A helical minibinder against a YlxR domain-containing protein

The binder covers a surface of a YlxR domain-containing protein from Mycobacteriales that runs from a proline-rich loop, across short strands, to a helix, with arginines scattered along its length. The binder has 71 residues, arranged as two helices joined by a loop. All structures and binding outcomes described here are computed, not measured.

Target sequence: MIQRKPSAMAHGRPDIPCGPVRTCVGCRKRELAVELLRVVAESTGNGNYAVIVDTARGLPGRGAWLHPVPQCVQQAIRRRAFTRALRITGSPDISAVVEHIGGLDVPGPPSNRTGSKEHEHTVKSR

Starting binder sequence: NKEILYILNQMKEQMDEFLNYYYGFIYDYYKGGGKYSEKEIKEYKKEFEEEKKDLKKYFKYYFKYLLYLLQ

Computed backbone of the complex, before any changes:
Amino acid sequence: MIQRKPSAMAHGRPDIPCGPVRTCVGCRKRELAVELLRVVAESTGNGNYAVIVDTARGLPGRGAWLHPVPQCVQQAIRRRAFTRALRITGSPDISAVVEHIGGLDVPGPPSNRTGSKEHEHTVKSR
Amino acid sequence: NKEILYILNQMKEQMDEFLNYYYGFIYDYYKGGGKYSEKEIKEYKKEFEEEKKDLKKYFKYYFKYLLYLLQ
């Protein structure tokens, strides 16, 4: 099916982006939000923070957005972008973001981390 | 009316994103004791102006669309 792109000149209707637009905190380029990873700050106590991944985009609070690639994570670290965008202080723990992005195309290694299915049964009986 | 609220929210969120990011730099520079080289400040100013220009482009489209919806 060939989609007709609406013309703003035909009816005076302006074109707008096909959804929310956000800026990658790494490379600073604007992108449709569906193409970006949302992250939020989580307090870990004692005035410390972690940056966690909001995969479902439903976590409350201020978010930051980035391309899910290591290059943009590295640039965000260099620019101190996570603390600036999330309005937090210090040196937040970004390991969850790094692990998430590294896992996007990681072959599913077995098993040592996931061998707790049988414990799920016993936990439920408590 | 839902389209109007959607566009207003997009404009607000993009403005908040822009101001919050550059407010964070200003706060760190003046209040947070951050030290920035002249090169870093020059790069920051260039990035700020480029992002402001791009934000203005999006706002022109959003504003034209709002006027279309109100007419």
């Amino acid at each position: 099916m060939i989609q007709r792109k609406p013309s703003a000149m035909a009816h005076g209707r302006p074109d707008i982006p096909c959804g929310p637009v956000r800026t990658c905190v790494g490379c600073r380029k604007r992108e449709l939000a569906v193409e970006l990873l949302r992250v939020v700050a989580e307090s870990t106590g004692n005035g410390n923070y972690a940056v966690i991944v909001d995969t479902a985009r439903g976590l409350p609070g201020r978010g930051a957005w980035l391309h899910p690639v290591p290059q943009c994570v590295q640039q965000a670290i260099r620019r101190r972008a996570f603390t600036r965008a999330l309005r937090i202080t210090g040196s937040p723990d970004i390991s969850a973001v790094v692990e998430h992005i590294g896992g996007l195309d990681v072959p599913g290694p077995p098993s040592n981390r996931t061998g707790s299915k049988e414990h799920e049964h016993t936990v439920k009986s408590r | 009316n839902k389209e109007i609220l959607y566009i207003l929210n997009q404009m607000k969120e993009q403005m908040d994103e822009f101001l919050n990011y550059y407010y964070g730099f200003i706060y760190d520079y003046y209040k947070g004791g951050g030290k920035y080289s002249e090169k870093e400040i020059k790069e920051y100013k260039k990035e700020f102006e480029e992002e402001k220009k791009d934000l203005k482009k999006y706002f022109k489209y959003y504003f034209k669309y709002l006027l279309y919806l109100l007419q």

At the start, the binder's first helix passes over target residues Pro20 to Thr23 and continues toward Arg84 and Arg87. Its second helix meets the target's Arg79, Arg28 and Arg30 with acidic side chains, then lays tyrosines along the proline-rich loop. Each step is compared with the current lead, initially this starting design.

Y6E+I7M, early in the first helix, gives a poorer predicted binder and is dropped. Binder Tyr6 grazes target Gly19 and Pro20, and binder Ile7 grazes target Ile16, whereas neither replacement holds a steady contact. The binder also shifts, altering contacts farther along the helix. These light contacts may help set its position, though the effects of the two mutations cannot be separated.

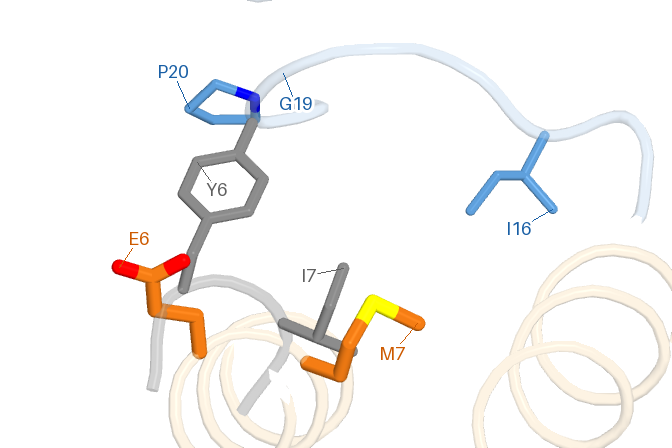
Y6E+I7M with target Ile16, Gly19 and Pro20, showing old side chains in gray, new ones in orange and target residues in blue. In every panel, a dashed line is a polar contact in that particular model; a bond that most other predictions lack is treated as absent in the text.

With E17Q+Y62E, predicted binding is greatly reduced. In the current lead, Glu17 of the first helix rests against target Arg22 and Thr23 and hydrogen-bonds to the threonine's backbone and side chain, while Tyr62 of the second helix covers target Pro17. The variant removes a charge at one site, trades a ring for a charge at the other, and cannot be placed reliably on the target. Either change could be responsible.

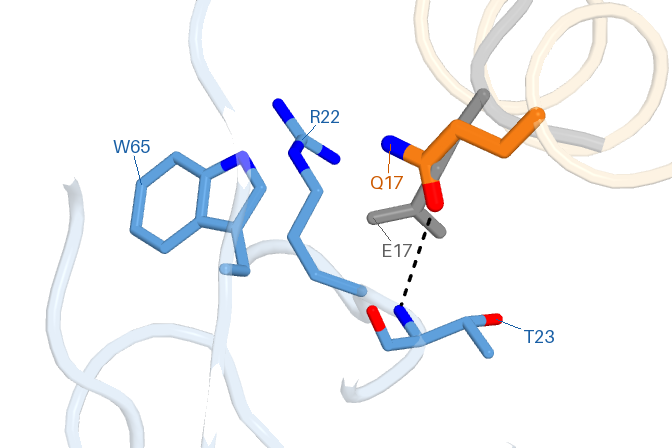
E17Q with target Arg22, Thr23 and Trp65.

E17R on its own also ranks far lower. No dependable bound arrangement emerges. Arginine cannot accept hydrogen bonds from target Thr23 as glutamate can, and it brings a long, positive side chain close to target Arg22, so repulsion and crowding are plausible causes.

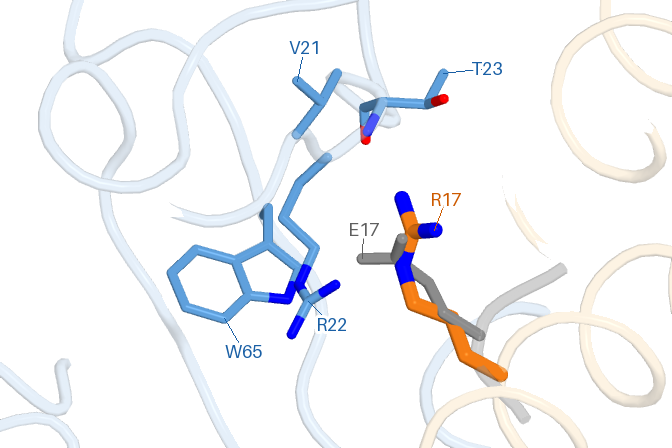
E17R with target Val21, Arg22, Thr23 and Trp65.

Y61K, in the second helix, improves predicted binding and becomes the current lead. Binder Tyr61 only brushes target Asp15 and Ile16, and the lysine is similarly peripheral, also skimming Pro14. A positive charge near the target's Asp15 may help, although no salt bridge appears. Elsewhere, binder Tyr6 and Gln14 gain hydrogen bonds to the target backbone at Pro17 and Val21. The local contacts alone do not explain the gain.

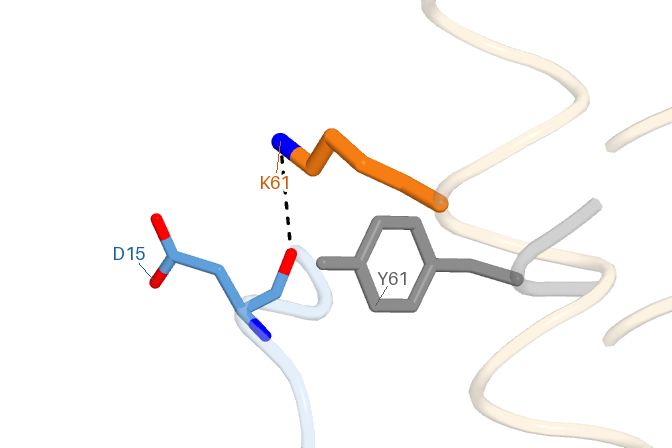
Y61K with target Asp15.

G32V+Y62I makes a much poorer predicted binder. In the binder's loop, Val32 presses against target Thr89, which the glycine hardly reaches. Binder Ile62 keeps the tyrosine's contact with target Ile16 but loses Pro17. Aromatic rings stack well on proline, and glycine allows backbone turns that valine resists, so either mutation could account for the fall.

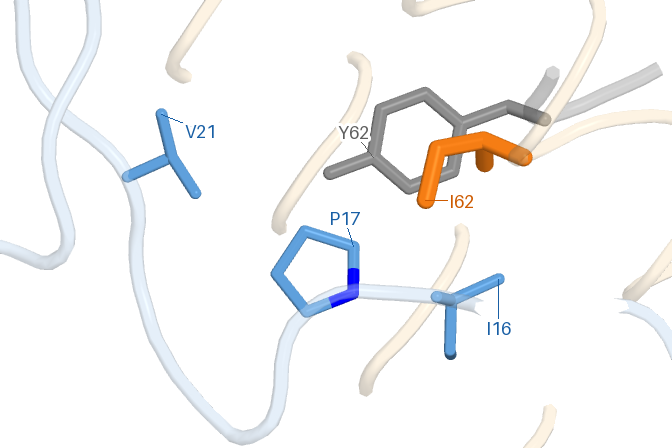
Y62I with target Ile16, Pro17 and Val21.

Predicted affinity is far lower for Q14L+Y68R, and the model finds no convincing placement. In the current lead, Gln14 of the first helix hydrogen-bonds to target Arg30 and the backbone of Val21, which a leucine side chain cannot do. Tyr68, near the binder's end, lightly touches target Gly12 and Arg13, where an arginine would face a like charge. Both effects may contribute.

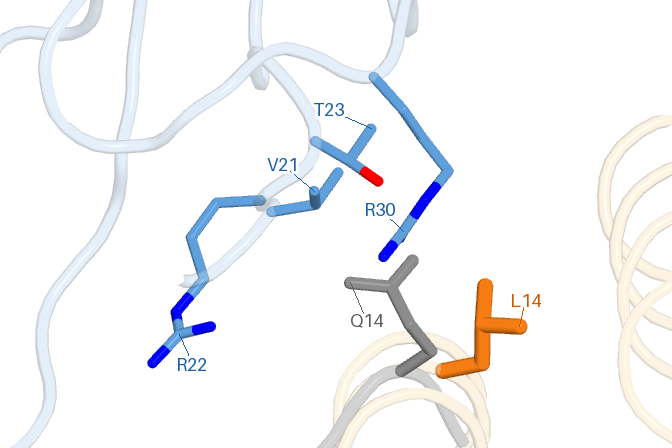
Q14L with target Val21, Arg22, Thr23 and Arg30.

Q10E+E47D, one mutation in each helix, ranks higher, and both are carried forward. Binder Gln10 hydrogen-bonds to the backbone of target Gly19. Glu10 instead lies against target Pro20, hydrogen-bonds to the backbone of Val21 and forms a salt bridge with Arg22, which loses its bridge to binder Glu13. The binder's shorter Asp47 keeps a salt bridge with target Arg79 but gives up Arg84. The fuller engagement of Glu10 is the likelier source of the gain, though neither mutation is tested alone.

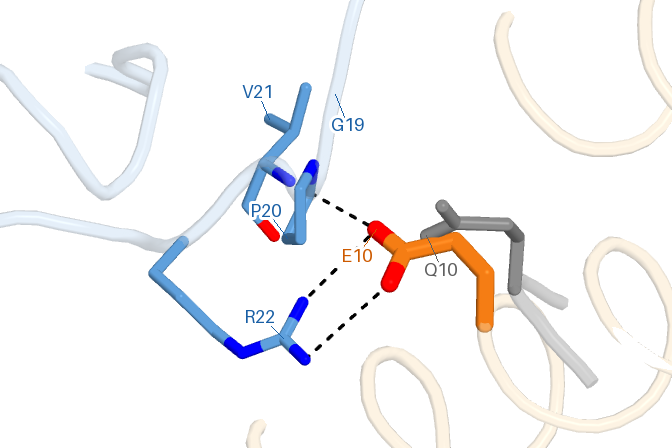
Q10E with target Gly19, Pro20, Val21 and Arg22.

K64L+Y65E, late in the second helix, leaves predicted binding essentially unchanged and is not kept. Binder Leu64 loses the lysine's contact with target Pro14. Binder Glu65 still meets target Ile16, but lacks the tyrosine's hydrogen bond to Arg13 and its packing against Arg13 and Pro14. This edge of the interface appears forgiving.

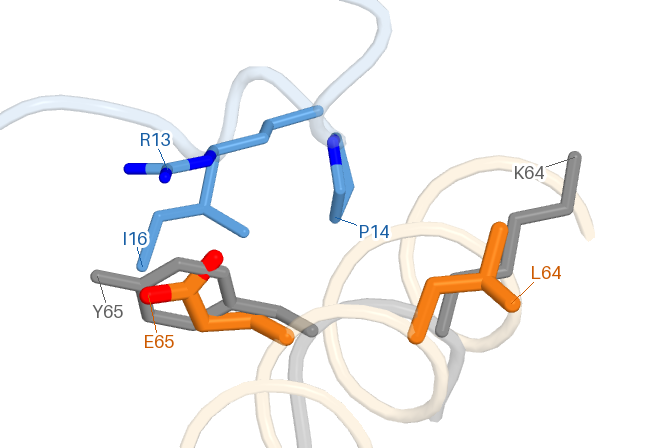
K64L+Y65E with target Arg13, Pro14 and Ile16.

Y36F, in the binder's loop, ranks about level with the current lead, which stays in place. The tyrosine lies against target Arg84, while phenylalanine only skims Arg80 and Arg84. Binder Asp28 gains a salt bridge with target Arg84, perhaps offsetting the looser fit. The hydroxyl seems dispensable in this design.

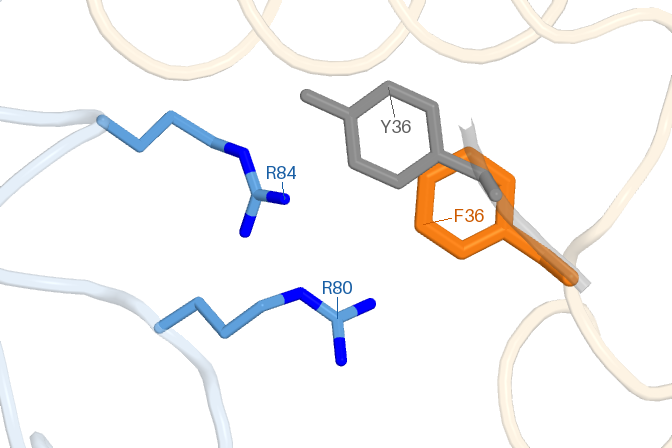
Y36F with target Arg80 and Arg84.

N20A+Y68P reduces predicted binding. Binder Asn20, in the first helix, hydrogen-bonds to target Arg87, whereas alanine makes only glancing contacts. Binder Pro68 loses the tyrosine's packing against target Arg13 and Pro14 and may distort the end of the second helix, where Lys64 also lets go of the target. The cost cannot be assigned to one site.

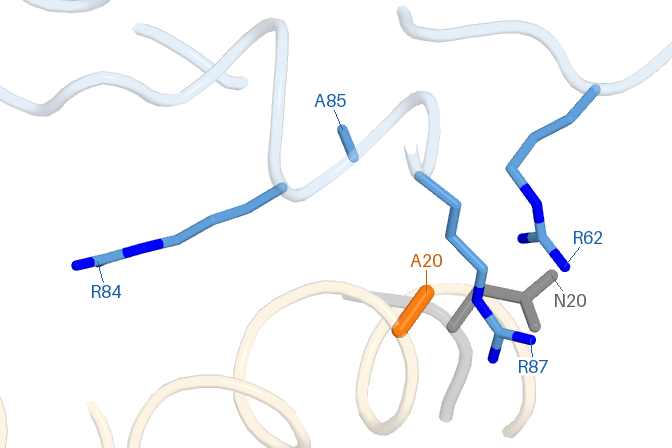
N20A with target Arg62, Arg84, Ala85 and Arg87.

Y65F is about as good a predicted binder as the current lead and does not replace it. Phenylalanine preserves the packing against target Arg13, Pro14 and Ile16 and loses only the hydrogen bond to Arg13, which therefore seems to add little.

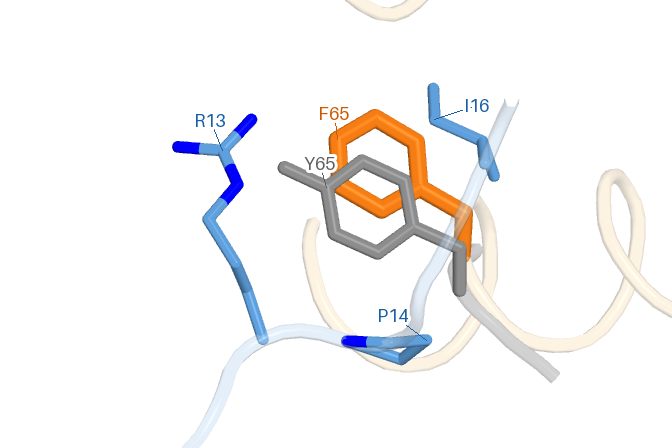
Y65F with target Arg13, Pro14 and Ile16.

D54W, midway along the second helix, sharply lowers predicted affinity. In the current lead, Asp54 sits just within reach of target Arg30. Tryptophan packs against that arginine, but binder Glu10 loses its hydrogen bond to target Val21, and binder Tyr21 comes away from target Ala81 and Arg84. The bulky ring probably disturbs the seating of the helices, and it also removes a negative charge from a positive neighbourhood.

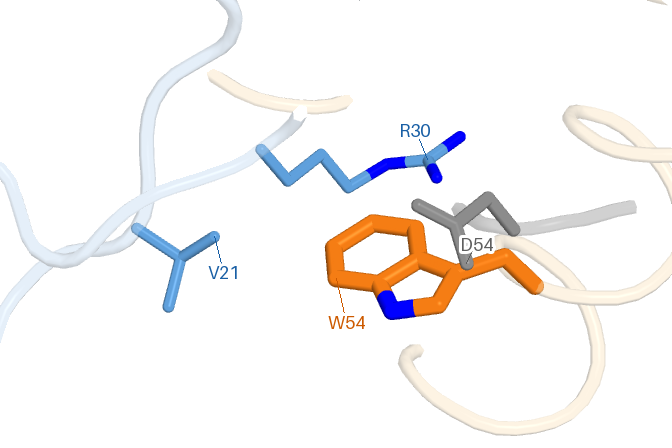
D54W with target Val21 and Arg30.

After Y22Q, in the first helix, predicted binding is about the same, and the mutation is set aside. The tyrosine makes only marginal contact with target Arg28 and the glutamine has no lasting partner, consistent with a position that contributes little to the interface.

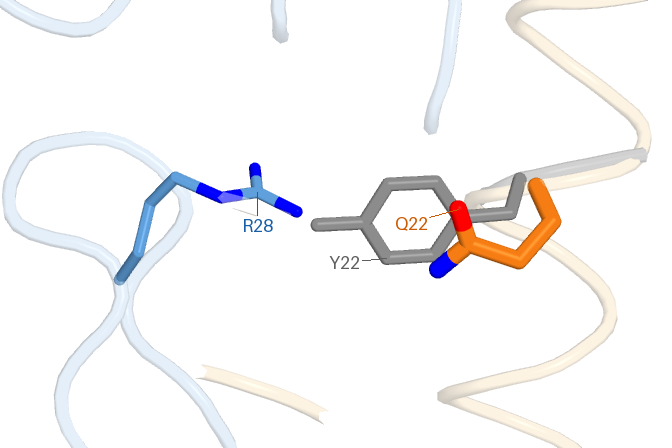
Y22Q with target Arg28.

E17S also ranks about level and is not adopted. The glutamate's contacts with target Arg22 and Thr23 disappear, but serine hydrogen-bonds to target Arg28 through its side chain and backbone. Binder position 17 thus does not need a negative charge in this design. A small polar residue can apparently compensate with another partner, a possibility that the large, positive arginine may lack.

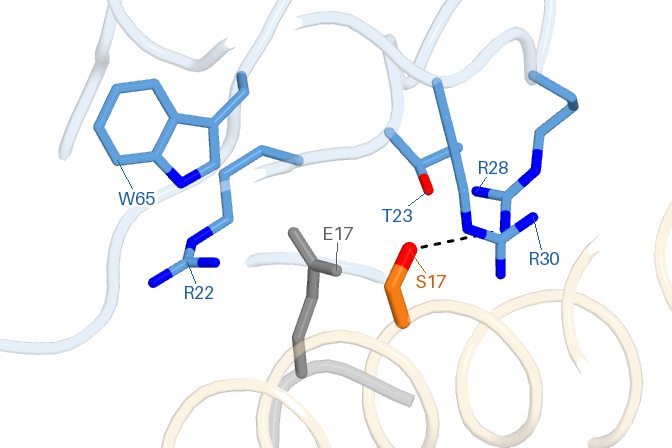
E17S with target Arg22, Thr23, Arg28, Arg30 and Trp65.

Y23W+L55S is a far poorer predicted binder, with no trustworthy model of the complex. In the current lead, Tyr23 of the first helix leans on target Arg87, and Leu55 of the second on target Arg30. Tryptophan may be too large for its site, or serine may remove nonpolar surface that supports both the arginine and the binder's own fold.

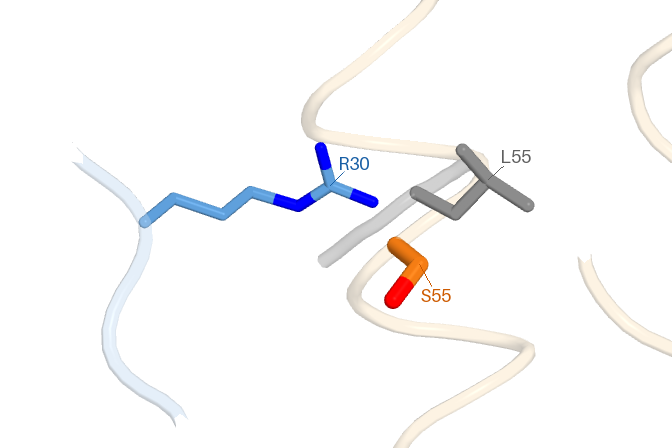
L55S with target Arg30, the variant superimposed on the earlier design's pose.

With N20D, predicted affinity is higher, and the variant becomes the current lead. The asparagine's hydrogen bond to target Arg87 gives way to salt bridges with Arg62 and Arg87. Nearby, binder Asp16 pairs with target Arg87 and binder Asp28 with target Arg80, although binder Tyr21 loses some packing and Glu40 loses a salt bridge. Aspartate is nearly the same shape as asparagine, so the gain probably comes from placing a negative charge between arginines without adding bulk.

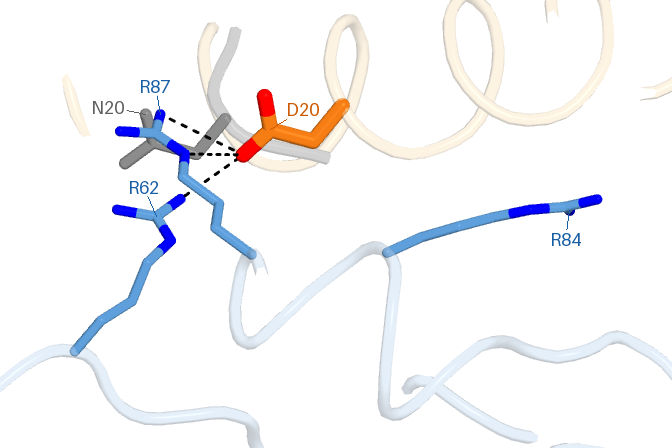
N20D with target Arg62, Arg84 and Arg87.

E51I, in the second helix, ranks much lower. Binder Glu51 lies along target Arg28 and forms a salt bridge with it, while isoleucine contacts target Thr23 and Arg30 instead. The bridges from binder Asp16 and Asp28 to target Arg87 and Arg80 also vanish. The new nonpolar contacts seem a poor substitute for a charge pair that may help align the whole interface.

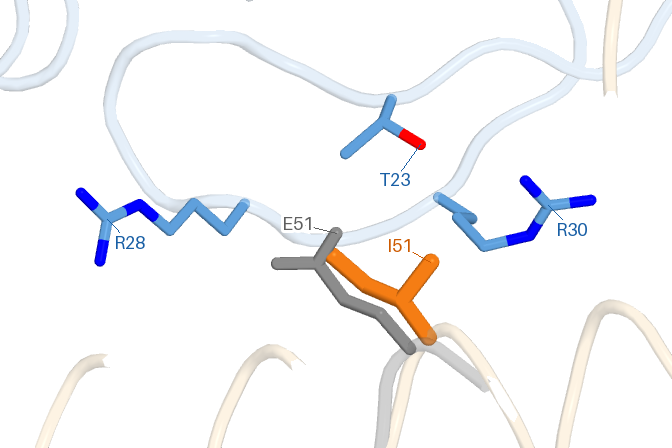
E51I with target Thr23, Arg28 and Arg30.

Y36Q lowers predicted affinity and is discarded. In the current lead, Tyr36 hydrogen-bonds to target Arg80 and Arg84. Glutamine holds neither, and binder Asp28 loses its bridge to target Arg80. Since phenylalanine is tolerated here in an earlier lead, the ring's size and reach probably matter more than hydrogen bonding alone.

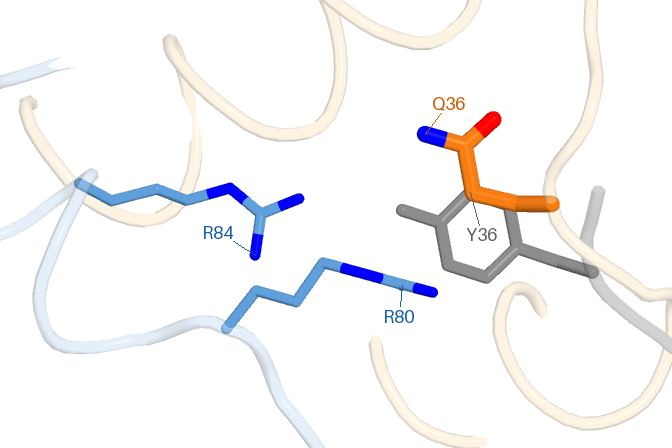
Y36Q with target Arg80 and Arg84.

The best design overall carries Q10E+N20D+E47D+Y61K. It ranks far higher than the starting design, and its interface is predicted with confidence.

Final binder sequence: NKEILYILNEMKEQMDEFLDYYYGFIYDYYKGGGKYSEKEIKEYKKDFEEEKKDLKKYFKKYFKYLLYLLQ

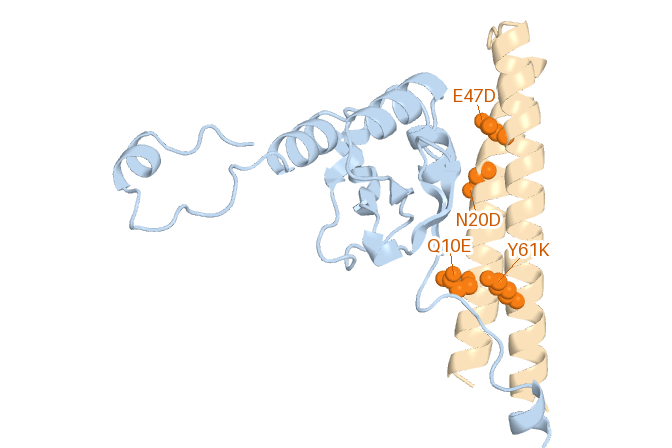
The final complex, with the target in pale blue, the binder in pale orange and the side chains that differ from the start as orange spheres.

Against this target, the predictions favor a binder that places acidic side chains beside arginines and aromatic rings along the proline-rich loop. On the first helix, that means glutamate at position 10 for target Arg22 and the neighbouring backbone, and aspartate at 20 for target Arg62 and Arg87. On the second, it means acids at 47, 51 and 54, facing target Arg79, Arg28 and Arg30. Single mutations support the choices at 20, 51 and 54 most directly, along with lysine at 61 near target Asp15 and an aromatic residue at 36. Binder Leu55, Tyr58 and Tyr62 supply packing across target Arg30, Val21, Pro17 and Ile16, though 55 and 62 are changed only alongside other positions and 58 is untested.

The predictions tolerate serine at binder position 17 and the changes tried at 22, 64 and 65. They disfavor arginine at 17, glutamine at 36, and bulky nonpolar residues in place of the acids at 51 and 54, even when those residues make new contacts of their own.